A tyrosine on one of the target's helices is the only aromatic side chain at this site on an mRNA interferase from Eubacteriales. The site also takes in a polar loop and a hydrophobic surface rich in isoleucine.

Target sequence: MEKTQITKGDMFYADLGTNIGSEQNGTRPVIIIQNDIGNKYAQTAIIVPLTKIIANKVKQPTHCIISPTDNLKHYSVALTEQIRVIDKSRLKTKIGRLNDTQIKDLDKAIITALNLKG

Starting minibinder, 72 residues: SDLEKLLKLLEKEAKKNPVLKKVYDYYFGGGPSPEEAYKYFLKELKKNPINKEEAERFFLIFNLYMDVKENS

Structure prediction before any mutation:
Amino acid sequence: MEKTQITKGDMFYADLGTNIGSEQNGTRPVIIIQNDIGNKYAQTAIIVPLTKIIANKVKQPTHCIISPTDNLKHYSVALTEQIRVIDKSRLKTKIGRLNDTQIKDLDKAIITALNLKG
Amino acid sequence: SDLEKLLKLLEKEAKKNPVLKKVYDYYFGGGPSPEEAYKYFLKELKKNPINKEEAERFFLIFNLYMDVKENS
């Protein structure tokens, strides 16, 4: 009886489904931003989707740049404005994991986004 | 500090909803471990479903608060 364990900072491909509106849909890379107590007990995960960087994008304090990894060979942006709660069953292939510095940077970007919305 | 910002956000969300206020008071009343508070949160949301956006926002802030506090 083994379940795929998730840890804060893990990257997965996730099935975001057919979406309503302008949100990201389909199978996309995401980062687990839920803490490990939540990862242990919740049936859901809090995720932030990643998108490939377009060279002409303006840096914003709410966007967090993610360096390439072994299984995601391009620079990405974590879209902190598109944080979602999804069922863990939507998490598919594990891509990798952020390092501690990247996790801290992402947390700061999320906190900034939360404060901008009040 | 980030911890103070997160605490103020938690207070703001707790004031909006009595279910969230119960969770807030449970954790900040002293005694419970972070694990106990988290289980209580999930249990209370099951029993008393609330607006999804409010629950998700509180859940995110609560998650971040515990991580920042633990890493401080």

Binder helix 3 lies against that tyrosine, the target's Tyr41, while helix 1 meets target Ile111 and Leu114. Helix 4 spans the target's Gln34, Asn35, Ile46 and Ile110. All structures and binding outcomes here are computational predictions, not measurements. The starting binder is the first lead, and edits carry forward only when a design takes over the lead.

## Design 1

With tryptophan in place of Tyr38 and valine in place of Ile61, the binder ranks worse. The new ring reaches target Asn35 but leaves Tyr41, and the shorter valine only grazes target Leu114. Binder Leu60 also loses target Ile46. Either edit could be responsible.

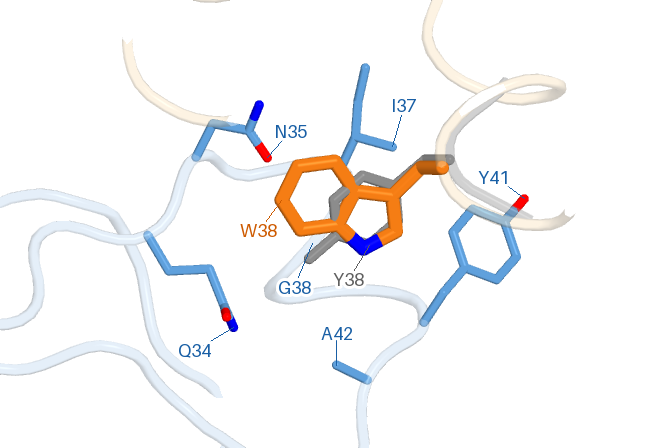
Tryptophan in place of Tyr38 near target Asn35 and Tyr41, with the old side chain gray, the new one orange and target residues blue. Each close-up shows one of several predicted models, with close polar atoms joined by dashes; the text follows the consensus of the predictions, so the two can differ.

## Design 2

Proline in place of Glu35 and aspartate in place of Asn63 give weaker predicted binding. Proline still rests against target Tyr41 but cannot hydrogen-bond to it as glutamate does. Aspartate adds a hydrogen bond to target Asn35, so the cost may lie in the lost Tyr41 bond or in partly burying a charge.

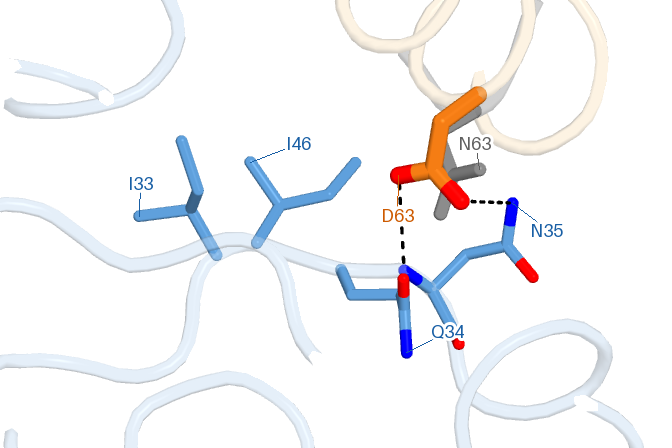
Aspartate in place of Asn63, near target Gln34, Asn35 and Ile46.

## Design 3

Glutamate in place of Lys5, paired with glutamine in place of Phe59, ranks far worse. No reliable pose emerges. In the current lead, Lys5 only brushes target Asn115, whereas Phe59 sits against target Gln34 and Ile46, making the missing ring the likelier cause.

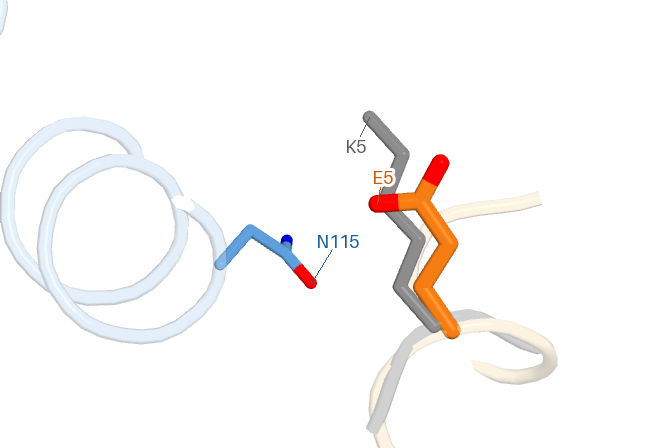
Glutamate in place of Lys5 near target Asn115, overlaid on the earlier pose.

## Design 4

A binder with histidine in place of Leu9 and asparagine in place of Met66 is predicted to bind more weakly. Position 9 trades hydrophobic contact with target Leu114 for a hydrogen bond to Asn115, while binder position 66 stays marginal. Binder Leu60 also leaves Leu114, suggesting that a polar bond poorly repays uncovering this leucine.

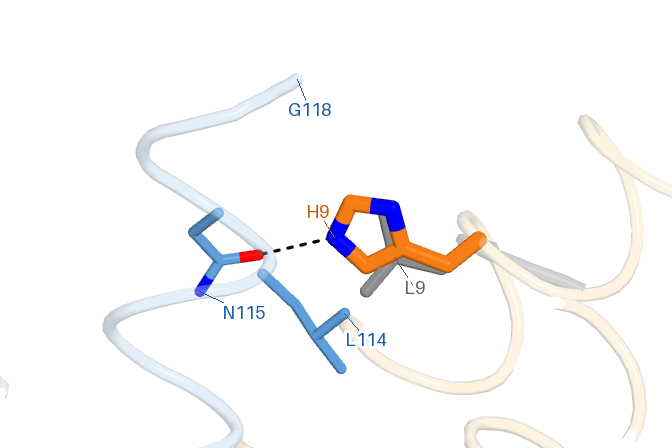
Histidine in place of Leu9, near target Leu114 and Asn115.

## Design 5

This design puts lysine in place of Glu35, glutamate in place of Arg57 and histidine in place of Phe59, and ranks worse. Lysine preserves the contacts with target Tyr41. Glutamate loses arginine's hydrogen bond to the target's Gly118 backbone, a plausible cost, and histidine exchanges packing against target Gln34 for a hydrogen bond.

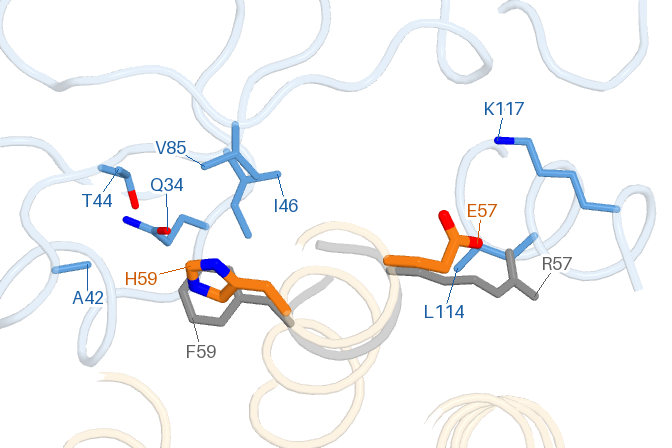
Histidine in place of Phe59 and glutamate in place of Arg57, with target Gln34, Ile46 and Leu114.

## Design 6

Histidine in place of Leu20, isoleucine in place of Leu60 and threonine in place of Asp67 give tighter predicted binding. His20 makes no lasting target contact. Ile60 stays on the hydrophobic surface, exchanging target Ile110 for Val85. Thr67 gives up a salt bridge to target Lys8 but removes a negative charge near target Asp107. Better fit or reduced repulsion could explain the gain, and all three edits enter the current lead.

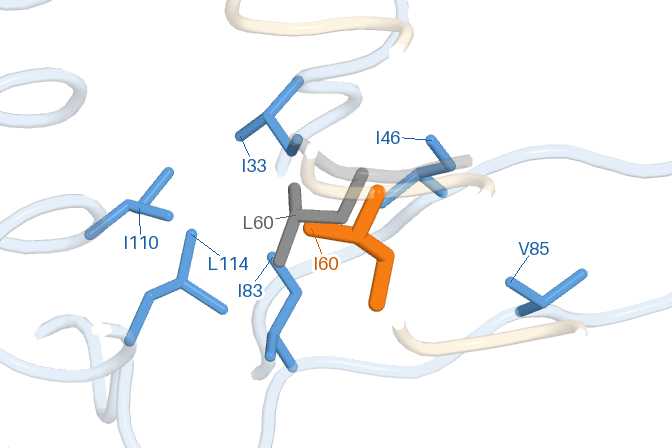
Isoleucine in place of Leu60, among target Ile46, Ile83, Val85 and Leu114.

## Design 7

The ranking is essentially unchanged with methionine in place of Tyr38 and isoleucine in place of Phe59. Methionine covers target Ile37 and Gly38 as tyrosine does, and isoleucine keeps target Ile46 while losing Gln34. Nonpolar replacements seem adequate, but neither is kept.

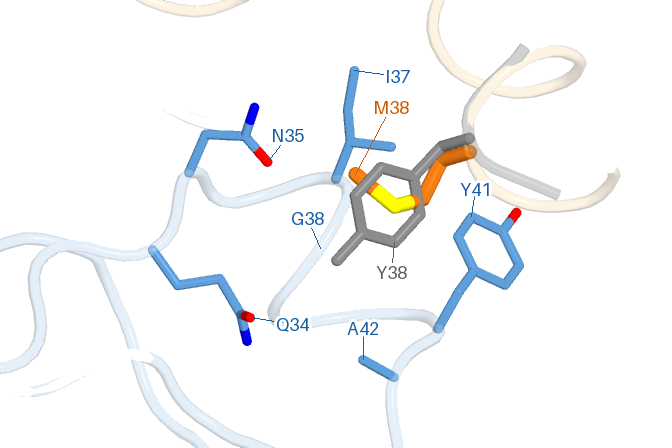
Methionine in place of Tyr38, near target Ile37 and Gly38.

## Design 8

Phenylalanine in place of Leu6 with histidine in place of Tyr38 ranks about level with the current lead. Phe6 extends from target Ile111 to Asp107 and Ile110, while His38 moves from target Ile37 and Gly38 to Tyr41. The pose shifts and binder Ile60 loses target Leu114, so gains and losses may cancel.

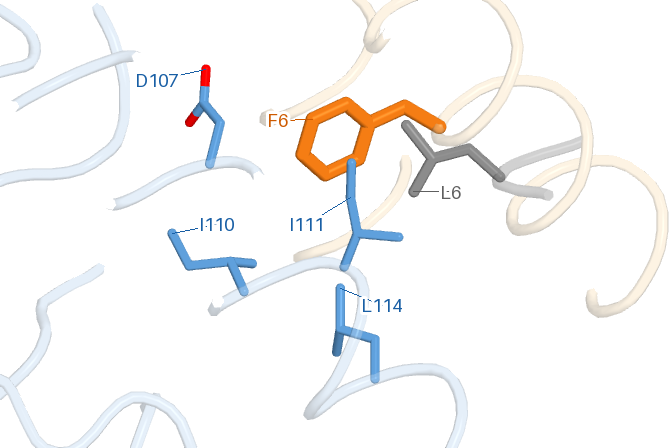
Phenylalanine in place of Leu6, near target Asp107, Ile110 and Ile111.

## Design 9

With phenylalanine in place of Ile60 and tyrosine in place of Ile61, the design ranks far worse. It cannot be placed with confidence. Both isoleucines touch target Leu114 in the current lead, and there may be too little room for two rings.

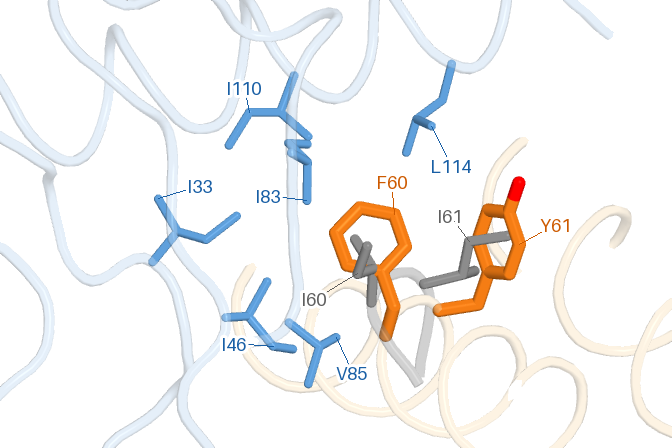
Phenylalanine in place of Ile60 and tyrosine in place of Ile61, with target Ile46, Ile83 and Leu114.

## Design 10

Methionine in place of Glu35, leucine in place of Asn63 and glutamate in place of Leu64 make predicted binding far weaker. The pose is uncertain, leaving only the old contacts as a guide. The edits remove side chains that hydrogen-bond to target Tyr41 and Asn35, and put a negative charge where leucine meets target Asp107, Ile110 and Ile111. Each could hurt.

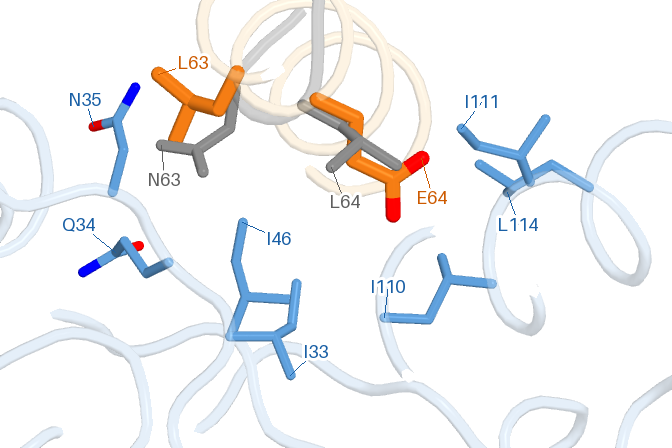
Leucine in place of Asn63 and glutamate in place of Leu64, overlaid on the earlier pose near target Asn35 and Ile110.

## Design 11

With tryptophan in place of Tyr38 and tyrosine in place of Phe59, the binder is predicted to bind far more tightly. Trp38 keeps target Ile37 and Gly38, extends over Gln34 and hydrogen-bonds to Asn35. Tyr59 retains the phenylalanine's packing, adds target Thr44 and Val85, and hydrogen-bonds to Gln34 and Thr44.

Each ring offers a broad face and a polar group, which seems to suit this partly polar surface. Tryptophan also appears in design 1, without that hydrogen bond, so its value may depend on its neighbours. Both edits join the current lead.

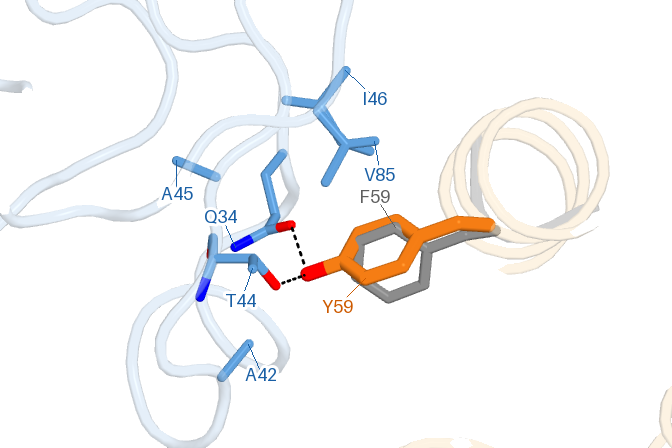
Tyrosine in place of Phe59, near target Gln34, Thr44, Ile46 and Val85.

## Design 12

Isoleucine in place of Lys5, glutamate in place of Asn51 and phenylalanine in place of Tyr59 together rank far worse. Position 5 keeps its contacts, and position 51 has no stable ones. Lacking the hydroxyl, Phe59 loses the hydrogen bonds to target Gln34 and Thr44 and touches only Ile46, probably the main cost.

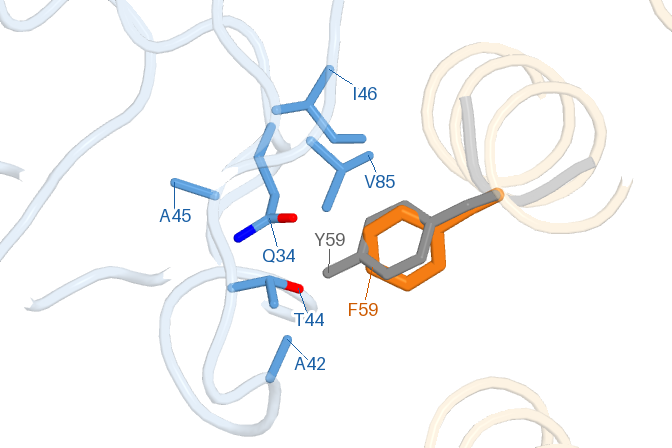
Phenylalanine in place of Tyr59, near target Gln34, Thr44 and Ile46.

## Design 13

Glycine in place of Ala55 and phenylalanine in place of Tyr59 yield much weaker predicted binding. The ring still meets target Ile46 and Val85, but the bonds to Gln34 and Thr44 disappear again. Position 55 has no persistent target contact, though glycine may loosen helix 4.

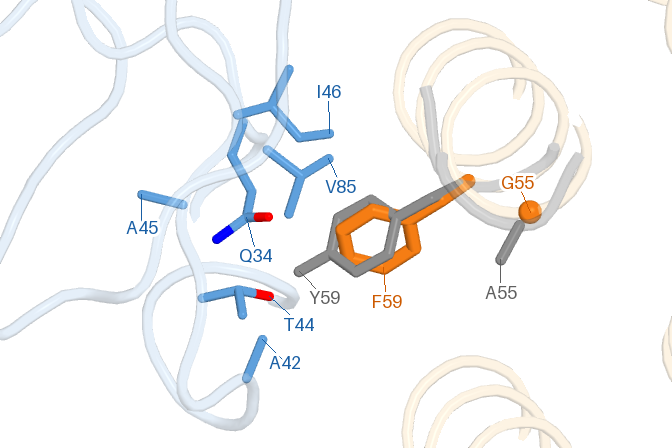
Phenylalanine in place of Tyr59 and glycine in place of Ala55, with target Gln34, Thr44 and Val85.

## Design 14

Carrying arginine in place of Asp2 and proline in place of Ser33, the binder ranks far worse. The charge reversal removes a salt bridge with target Lys108. Proline makes no regular target contact but could constrain the loop before helix 3. Binder Trp38 and Tyr59 also lose some packing, so the damage may be partly indirect.

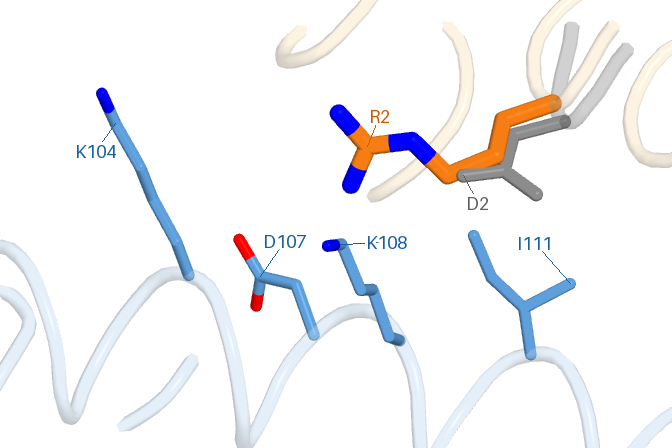
Arginine in place of Asp2, near target Lys108 and Ile111.

## Design 15

Asparagine in place of Pro34 plus proline in place of Glu35 is expected to weaken binding greatly. Position 34 stays against target Ile37, but Pro35 forfeits the hydrogen bond to target Tyr41, as in design 2. Binder Trp38 also loses target Gln34 and Asn35, perhaps because the start of helix 3 sits differently.

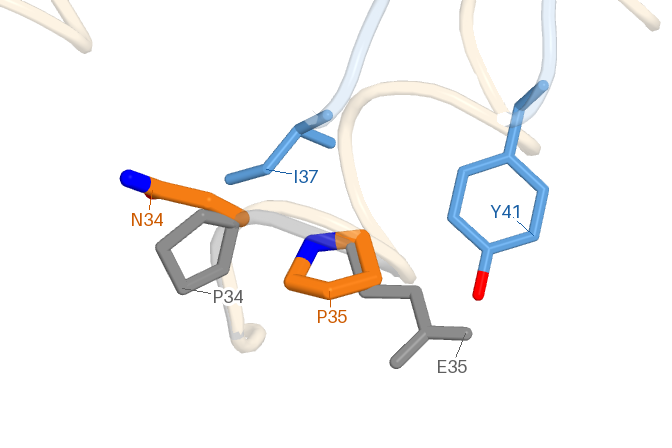
Proline in place of Glu35 and asparagine in place of Pro34, near target Ile37 and Tyr41.

## Design 16

The design with isoleucine in place of Val23, phenylalanine in place of Tyr59 and glutamine in place of Asn71 ranks far worse. Of these positions, only 59 consistently meets the target, and it retains just Ile46. This again points to the missing hydroxyl.

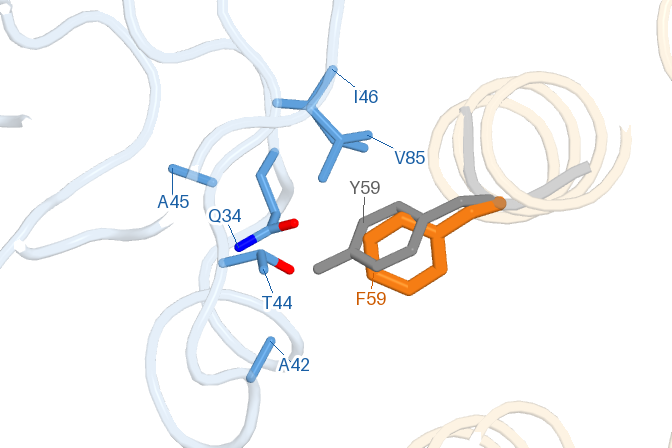
Phenylalanine in place of Tyr59, with target Gln34, Thr44 and Ile46.

## Design 17

With phenylalanine in place of Pro34 and aspartate in place of Asn63, the binder is predicted to bind more weakly. Phe34 keeps the contact with target Ile37. Aspartate, which lacks asparagine's side-chain donor, retains only part of the hydrogen bonding to target Asn35, and binder Trp38 loses that residue too. A disturbed polar network may be the cause.

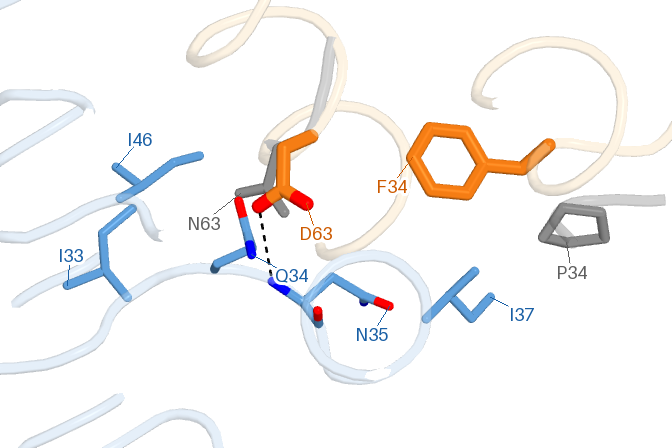
Aspartate in place of Asn63 and phenylalanine in place of Pro34, near target Asn35 and Ile37.

## Design 18

Arginine in place of Asp2, phenylalanine in place of Tyr59 and valine in place of Ile61 rank far worse in combination. The salt bridge to target Lys108 and the hydrogen bonds to Gln34 and Thr44 vanish, and valine scarcely reaches target Leu114. All three losses echo earlier designs, and their shares cannot be separated.

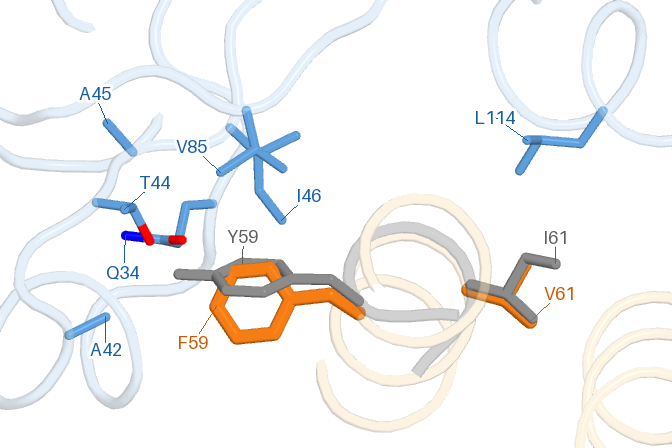
Phenylalanine in place of Tyr59 and valine in place of Ile61, with target Gln34, Thr44 and Leu114.

## Design 19

Phenylalanine in place of Leu6, tyrosine in place of Leu42 and glycine in place of Lys52 give far weaker predicted binding. Phe6 keeps target Ile111, and position 52 makes no sustained contact. Tyr42 abandons leucine's seat on target Tyr41 and Ala42 and only skims Gln43, while binder Trp38 loses its bond to target Asn35. The tyrosine may be too bulky, and glycine may destabilize helix 4.

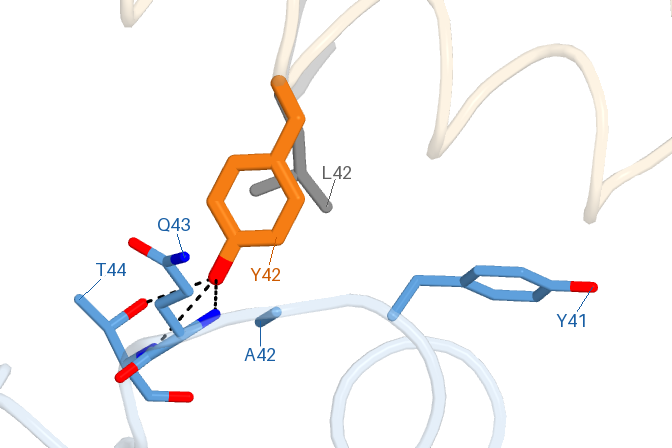
Tyrosine in place of Leu42, near target Tyr41, Ala42 and Gln43.

## What the predictions favor

Design 11 is the best overall and ranks far better than the start. It carries His20, Ile60 and Thr67 from design 6, plus Trp38 and Tyr59.

Final sequence: SDLEKLLKLLEKEAKKNPVHKKVYDYYFGGGPSPEEAWKYFLKELKKNPINKEEAERFYIIFNLYMTVKENS

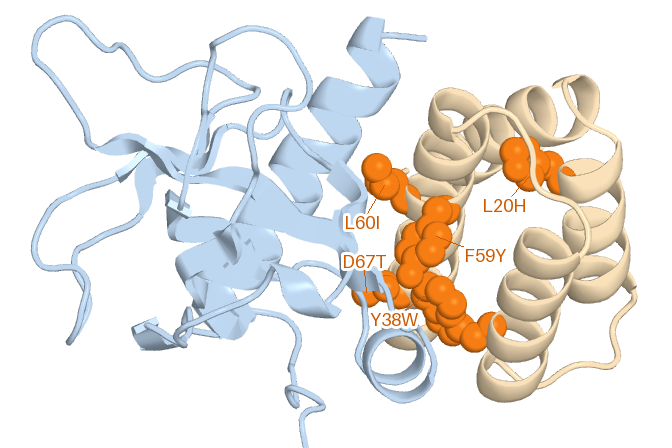
The final complex, with the target pale blue, the binder pale orange and side chains that differ from the start as orange spheres.

The predictions favor hydrogen-bonding aromatics at the polar part of the site. Binder Tyr59, reaching target Gln34 and Thr44, has the strongest support: every return to phenylalanine ranks far worse, although always alongside other edits. Binder Trp38 and a neutral Asn63 engage target Asn35, while a hydrogen-bonding side chain at binder position 35 and leucine at 42 hold target Tyr41.

Around target Leu114, the predictions favor leucine or isoleucine at binder positions 9, 60 and 61, with Leu64 covering target Ile110. They also lean toward an acidic residue at binder position 2, facing target Lys108, and an uncharged one at 67, near target Asp107.

Judging from combined edits, the binder changes to avoid are paired aromatics at 60 and 61, valine at 61, tyrosine at 42, proline at 35, histidine at 9, arginine at 2, negative charge at 63 or 64, and loss of the hydroxyl at 59.